Biochemist: Which surface does this minibinder cover on the DUF861 domain-containing protein from Pseudomonadota?

The target sequence is: MIPFKLDMDRVPLDDWGTPEDIGAQSLGPAPRVAGKILFGTLDSPVSGGLYAATRGRYRVTYPFDEHATLLDGQLALTDEDNGRTVVYGPGDSWIIAAGSTIVWDIRSEGVRKSYLAVSPGAKAA

The starting binder is: MSEELREAIELLRKILEAMAKGTAKPGKYNIGGKTFNVRKKASPLLYAFILVHLEELEEEEARQ

Computed backbone of the complex, before any changes:
Amino acid sequence: MIPFKLDMDRVPLDDWGTPEDIGAQSLGPAPRVAGKILFGTLDSPVSGGLYAATRGRYRVTYPFDEHATLLDGQLALTDEDNGRTVVYGPGDSWIIAAGSTIVWDIRSEGVRKSYLAVSPGAKAA
Amino acid sequence: MSEELREAIELLRKILEAMAKGTAKPGKYNIGGKTFNVRKKASPLLYAFILVHLEELEEEEARQ
């Protein structure tokens, strides 16, 4: 069991750089992004863990399905396919399907989420 | 340009395998017309982007 509580202690995260270093595109000054894999491995079909980002905006076309829960901060997500924007606070969650193009707008000093990623195009080698 | 496409597919397969084993050299790569930055501790999002790029090139090869 890997718990993700809203009041959980902060854990050290790996520096994943900027949105460009994770396959996304900054829409202004680049935020810093960080995370930690806690379930699965880098190449497993299913993986999950923690992600954090500082204030800023970026666009990403998702290469996998994601379920995520916001643990801290305020985040607006815009689905570019339909122009819908939803604002998320701690405890709110989303599902994003692979192939979706999403704009992340981090409106607080930073955000932190728990996530599970499922790679529909990935196959075991 | 079938040879260039085949070479890119082979390089993408090798970098994905090296990333999974933790032996990939950190740095910028330009393979198959896309640039990506491999870090010592890589994001699963980056891994998945490279994998999708590989799959796109494999589909292109199958059409030739």

Structural biologist: It covers an acidic stretch of the target, from Asp14 to Asp21, and a hydrophobic patch including Trp16, Ile22, Pro63 and Phe64. A binder loop meets the acids, the second helix lies on the patch, and the first helix reaches target Leu42 and Asp43. All structures and binding outcomes here are computed, and none is measured.

Biochemist: What happens in the first step, with binder mutations Arg39→Trp and Tyr47→Trp?

Structural biologist: Predicted binding is far weaker, and the variant cannot be placed reliably. In the start, loop residue Arg39 forms salt bridges with target Asp15 and Asp21, while Tyr47, in the second helix, rests against target Leu42 and Asp43. Losing those charge pairs is a plausible cause, but neither mutation is isolated.

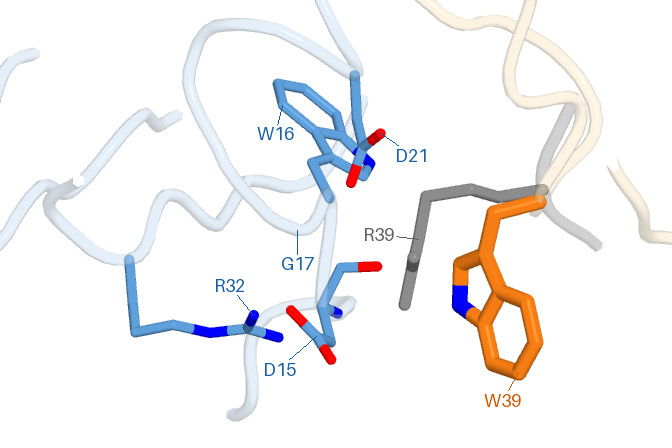
Arg39→Trp is overlaid on the earlier pose, with the old side chain gray, the new one orange, and target residues including Asp15 and Asp21 blue. In every panel, a dashed line is a polar contact in that particular model; the text goes by what most predictions agree on, which may be fewer bonds.

Biochemist: What about Glu55→Leu, in the second helix?

Structural biologist: It ranks higher and becomes the incumbent, the best design so far. Glutamate grazes target Gly121, and leucine only grazes target Pro120, so contacts explain little. Removing a negative charge near an acidic target may help.

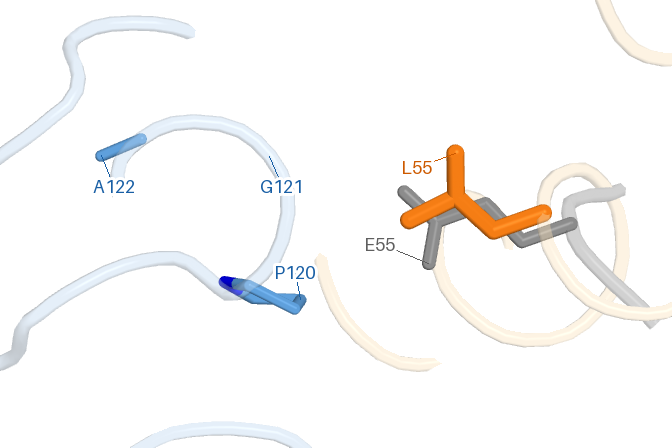
Glu55→Leu is shown beside target Pro120, Gly121 and Ala122.

Biochemist: And Phe49→Leu with Leu55→Pro?

Structural biologist: That pair ranks far lower than the incumbent. In the second helix, Phe49 touches target Ile22, Gly23, Val60, Thr61 and Pro63, whereas leucine keeps only Gly23 and Pro63. Binder Pro55 makes no lasting contact and may distort the helix, so either mutation could be responsible.

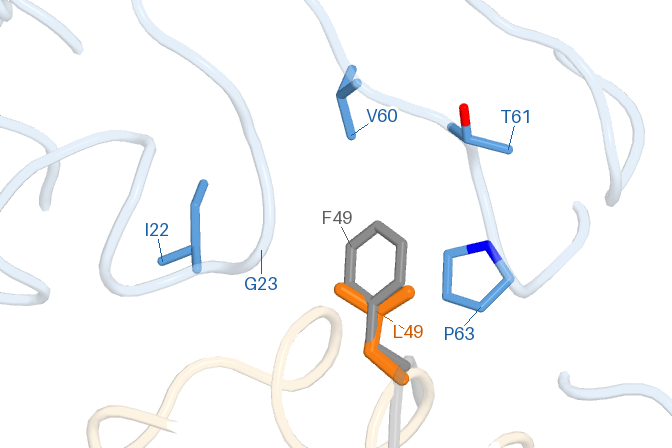
Phe49→Leu appears with target Ile22, Gly23, Val60, Thr61 and Pro63.

Biochemist: How does Arg39→Trp fare alongside Tyr47→Lys?

Structural biologist: It is predicted to bind far worse, with no dependable placement. Tryptophan cannot reproduce arginine's salt bridges to target Asp15 and Asp21. However, the binder also gives up the ring lying against target Leu42, so the blame remains unassigned.

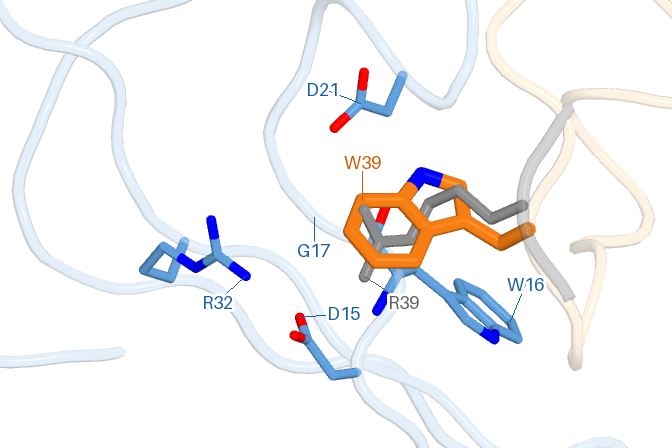
Arg39→Trp is drawn with target Asp15, Trp16, Asp21 and Arg32.

Biochemist: What does Lys41→Ile do alone?

Structural biologist: The calculation strongly disfavors it and finds no convincing pose. This loop lysine lies against target Asp14. A branched hydrocarbon presumably suits that acidic neighbor less than a flexible, positive side chain does.

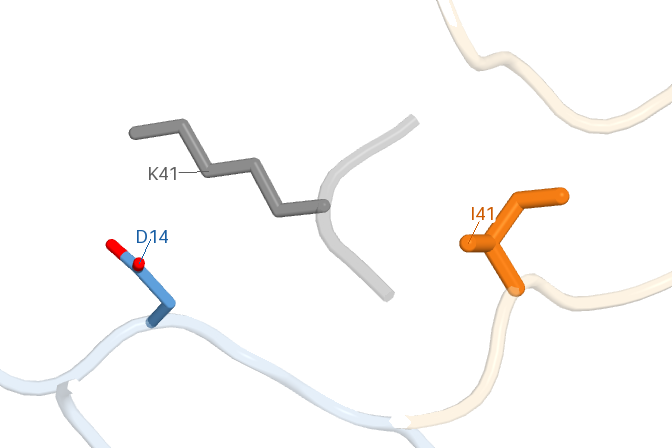
Lys41→Ile is overlaid on the earlier pose beside target Asp14.

Biochemist: Suppose the step is Ala48→Trp plus Val52→Tyr, in the second helix?

Structural biologist: Predicted affinity is much lower. Trp48 keeps alanine's contacts with target Pro63 and Phe64 and adds Asp43 and Ser119. But Tyr52 loses valine's hold on target Pro63 and Pro120, and binder Leu51 also leaves Pro120. The added bulk may lever the helix away.

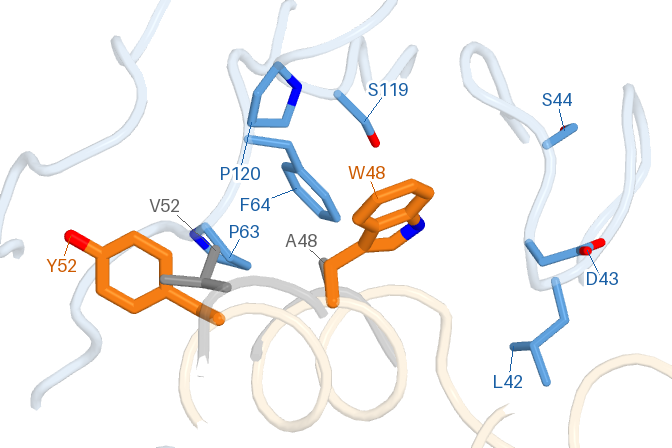
Ala48→Trp and Val52→Tyr appear with target Asp43, Pro63, Phe64, Ser119 and Pro120.

Biochemist: And Met19→Trp with Leu45→Val?

Structural biologist: Predicted binding is much weaker, and the binder's position becomes uncertain. Met19, in the first helix, only brushes target Leu42, while Leu45, in the second, nestles against target Ile22, Pro63 and Phe64. Valine may be too short for that patch, though the bulky tryptophan could also be at fault.

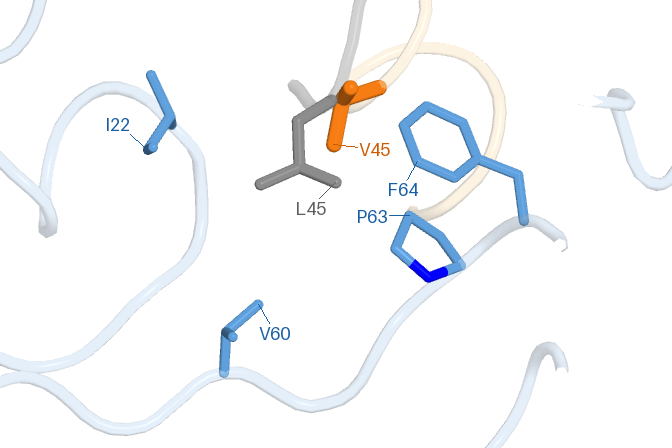
Leu45→Val is overlaid on the earlier pose among target Ile22, Val60, Pro63 and Phe64.

Biochemist: What comes of Ala42→Pro with Phe49→His?

Structural biologist: Predicted binding is stronger, and both mutations join the incumbent. Binder position 42 skims target Trp16 and Leu42 either way, though proline may stiffen the loop. His49 packs less widely than phenylalanine, retaining target Gly23 and Pro63, but adds a hydrogen bond to the Gly23 backbone. Neither mutation can take sole credit.

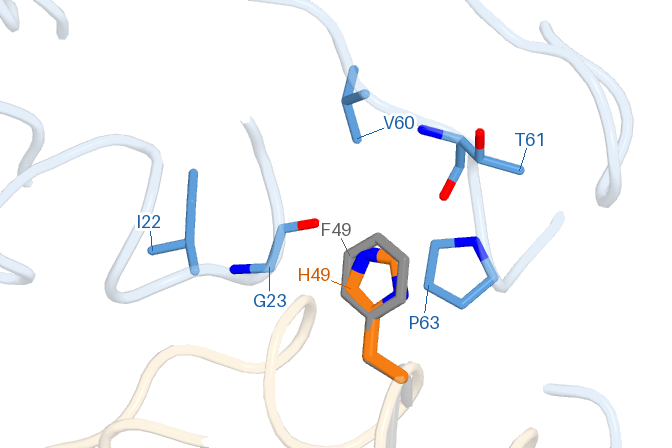
Phe49→His is shown among target Ile22, Gly23, Val60, Thr61 and Pro63.

Biochemist: How about Leu45→Met?

Structural biologist: The calculation favors it, so it is carried forward. Methionine keeps leucine's contacts with target Ile22, Pro63 and Phe64 and also reaches Val60 and Tyr62. Its longer, unbranched chain probably fits further into the hydrophobic patch.

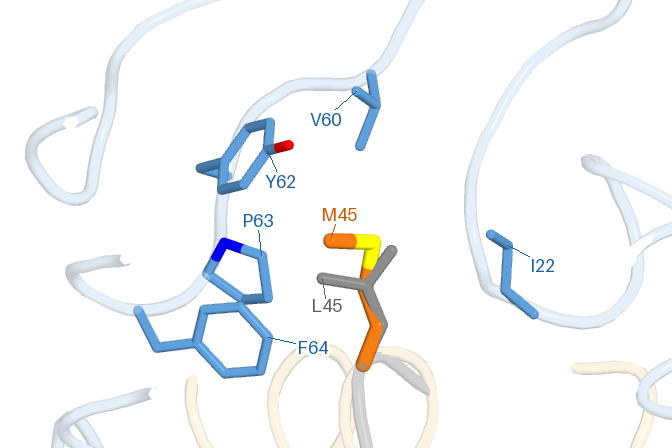
Leu45→Met appears with target Ile22, Val60, Tyr62, Pro63 and Phe64.

Biochemist: What does Leu51→Tyr do, further along that helix?

Structural biologist: It ranks about the same, so the incumbent stays. Both side chains lean on target Pro120, and the ring finds no additional partner.

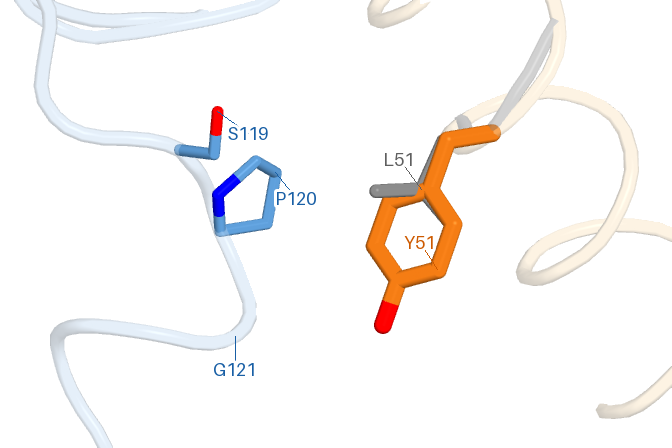
Leu51→Tyr is drawn beside target Ser119, Pro120 and Gly121.

Biochemist: And Leu55→Phe?

Structural biologist: Predicted affinity is essentially unchanged, and leucine remains. In the incumbent it rests on target Pro120, and phenylalanine adds Gly121. Extra contact at this edge of the site seems to be worth little.

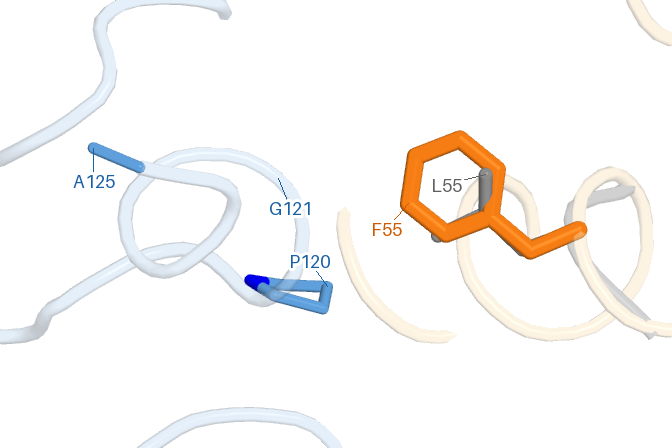
Leu55→Phe is shown with target Pro120, Gly121 and Ala125.

Biochemist: What follows from Ala48→Gly with His49→Asn?

Structural biologist: The pair is predicted to bind worse. Alanine sits against target Pro63 and Phe64, whereas glycine scarcely reaches Pro63. Asparagine keeps target Pro63 but loses Gly23, hydrogen bonding to the Ile22 backbone instead. Thinner packing may be the cost, and glycine may also loosen the helix.

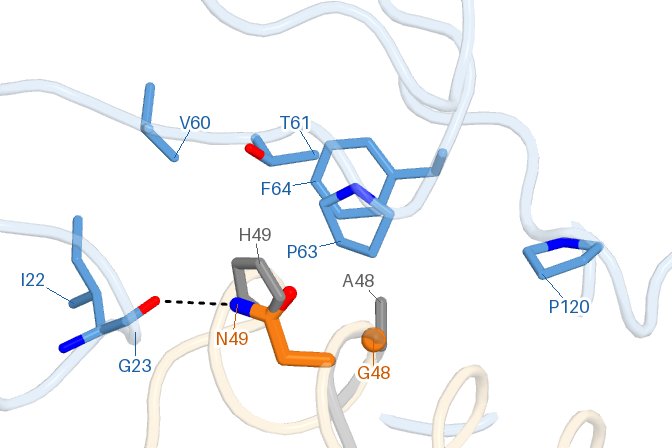
His49→Asn and Ala48→Gly appear with target Ile22, Gly23, Pro63 and Phe64.

Biochemist: How do Met45→Trp and His49→Leu fare together?

Structural biologist: They rank lower. Tryptophan retains methionine's partners and adds target Trp16, but leucine loses the hydrogen bond and only skims target Gly23 and Pro63. Binder Ser43 and Leu46 also come off target Ile22. Crowding, the missing bond, or both could explain it.

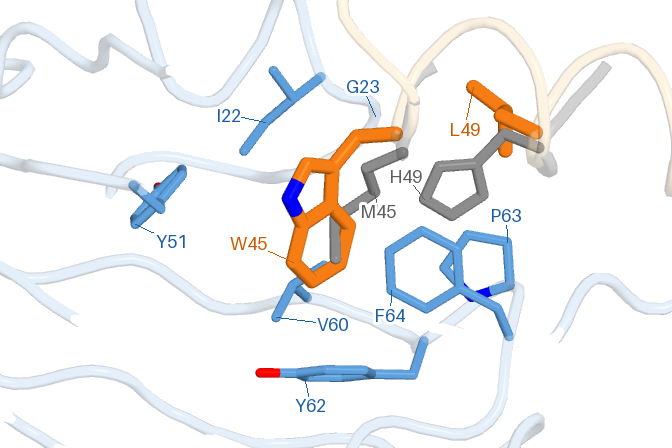
Met45→Trp and His49→Leu are drawn among target Ile22, Gly23, Val60, Tyr62, Pro63 and Phe64.

Biochemist: What about Ala48→Ile?

Structural biologist: Predicted binding is weaker. Isoleucine keeps target Pro63 and Phe64 and adds Ser119 and Pro120, and binder His49 gains a hydrogen bond to the backbone of target Thr61. Yet binder Val52 loses target Pro63. I infer that alanine lets the helix sit close, which matters more than the added contacts.

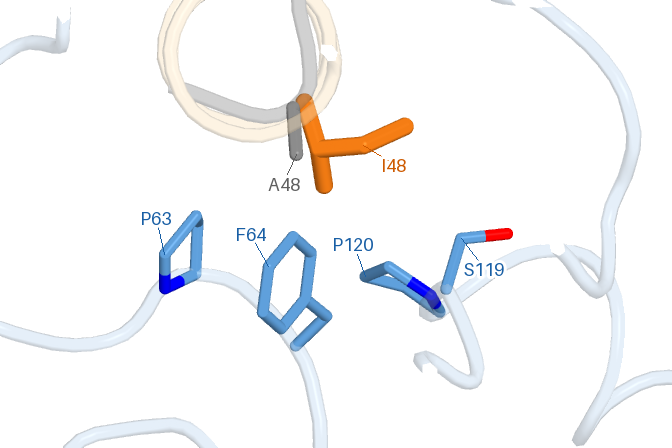
Ala48→Ile is shown against target Pro63, Phe64, Ser119 and Pro120.

Biochemist: And Glu10→Arg, in the first helix?

Structural biologist: The ranking hardly moves, and the mutation is not kept. Neither residue makes a consistent contact with the target, which probably explains why reversing the charge matters so little.

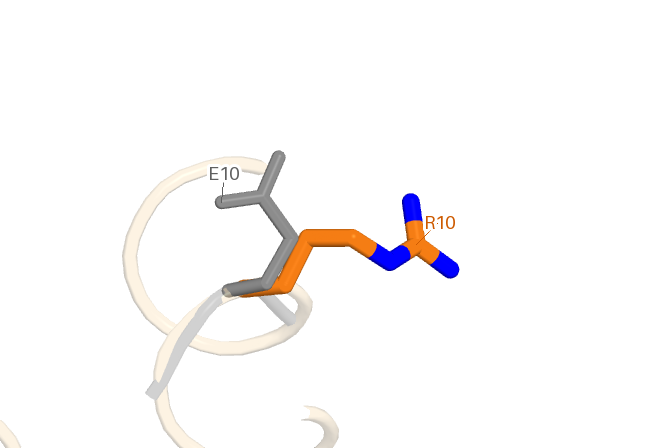
Glu10→Arg is shown with no target residue near enough to draw.

Biochemist: What does Lys41→Ile do on the present incumbent?

Structural biologist: Again it is predicted to bind far worse, without a trustworthy pose. Here the lysine both touches target Asp14 and forms a salt bridge with it. Isoleucine cannot make that pair, supporting the idea that this position needs a positive charge.

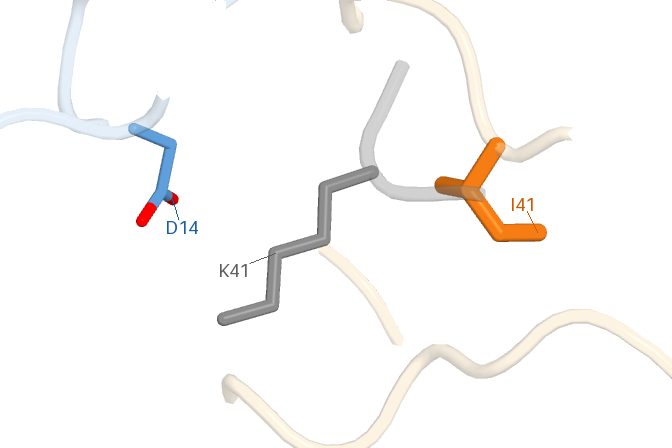
Lys41→Ile appears beside target Asp14.

Biochemist: Suppose the step is Ala20→Ser with Leu55→Lys?

Structural biologist: Predicted affinity stays about level, so neither is adopted. In the first helix, serine keeps alanine's contact with target Asp43 and adds a hydrogen bond to it. Lysine trades leucine's packing on target Pro120 for glancing contact with Pro120 and Gly121. The effects may cancel, or both may be small.

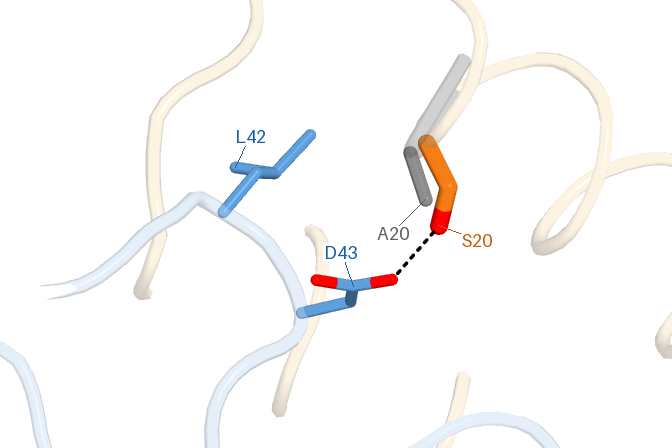
Ala20→Ser is drawn with target Leu42 and Asp43.

Biochemist: How about Met19→Ile?

Structural biologist: The calculation has no clear preference, and methionine stays. Either side chain merely brushes target Leu42, suggesting a peripheral position.

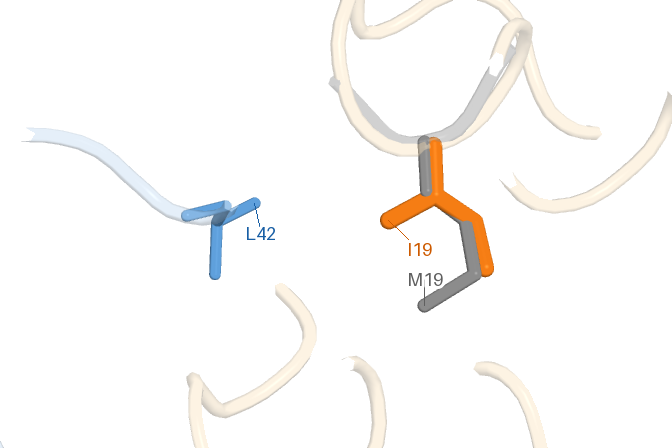
Met19→Ile is shown beside target Leu42.

Biochemist: And His49→Gln?

Structural biologist: It is predicted to bind about as well, leaving the incumbent in place. Glutamine keeps target Pro63 and exchanges histidine's hydrogen bond to the Gly23 backbone for one to the Thr61 backbone. One bond apparently stands in for the other.

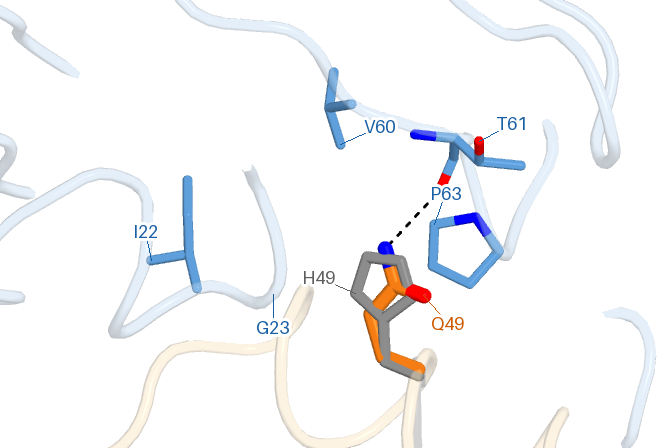
His49→Gln appears among target Ile22, Gly23, Val60, Thr61 and Pro63.

Biochemist: Which design is best overall?

Structural biologist: The one carrying Ala42→Pro, Leu45→Met, Phe49→His and Glu55→Leu. It ranks far higher than the start, and its interface is predicted with confidence.

Its sequence is: MSEELREAIELLRKILEAMAKGTAKPGKYNIGGKTFNVRKKPSPMLYAHILVHLLELEEEEARQ

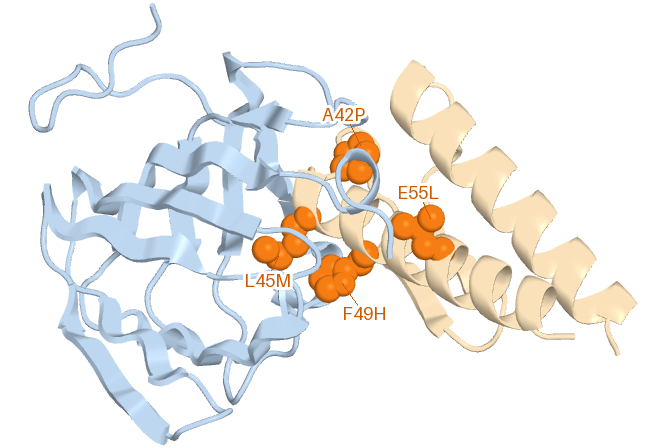
The final complex shows the target pale blue and the binder pale orange, with side chains that differ from the start as orange spheres.

Biochemist: So what does this target want from a binder?

Structural biologist: The predictions favor positive loop residues facing the acidic stretch: binder Lys41 at target Asp14, and binder Arg39 at target Asp15 and Asp21. The evidence is cleaner for lysine, since arginine is only replaced together with binder Tyr47.

On the hydrophobic patch, they favor a close-fitting helix, with flexible methionine at binder position 45 and small alanine at 48, against target Pro63 and Phe64. Position 49 suits histidine or glutamine, each hydrogen bonding to the target backbone. At 55, leucine is preferred to glutamate, while aromatic rings at 51 or 55 bring no predicted gain.

The calculation argues against hydrophobic replacements for the loop's positive charges and against extra bulk at 48. Glycine or proline within the second helix and leucine at 49 also look unfavorable, though each appears only in paired mutations.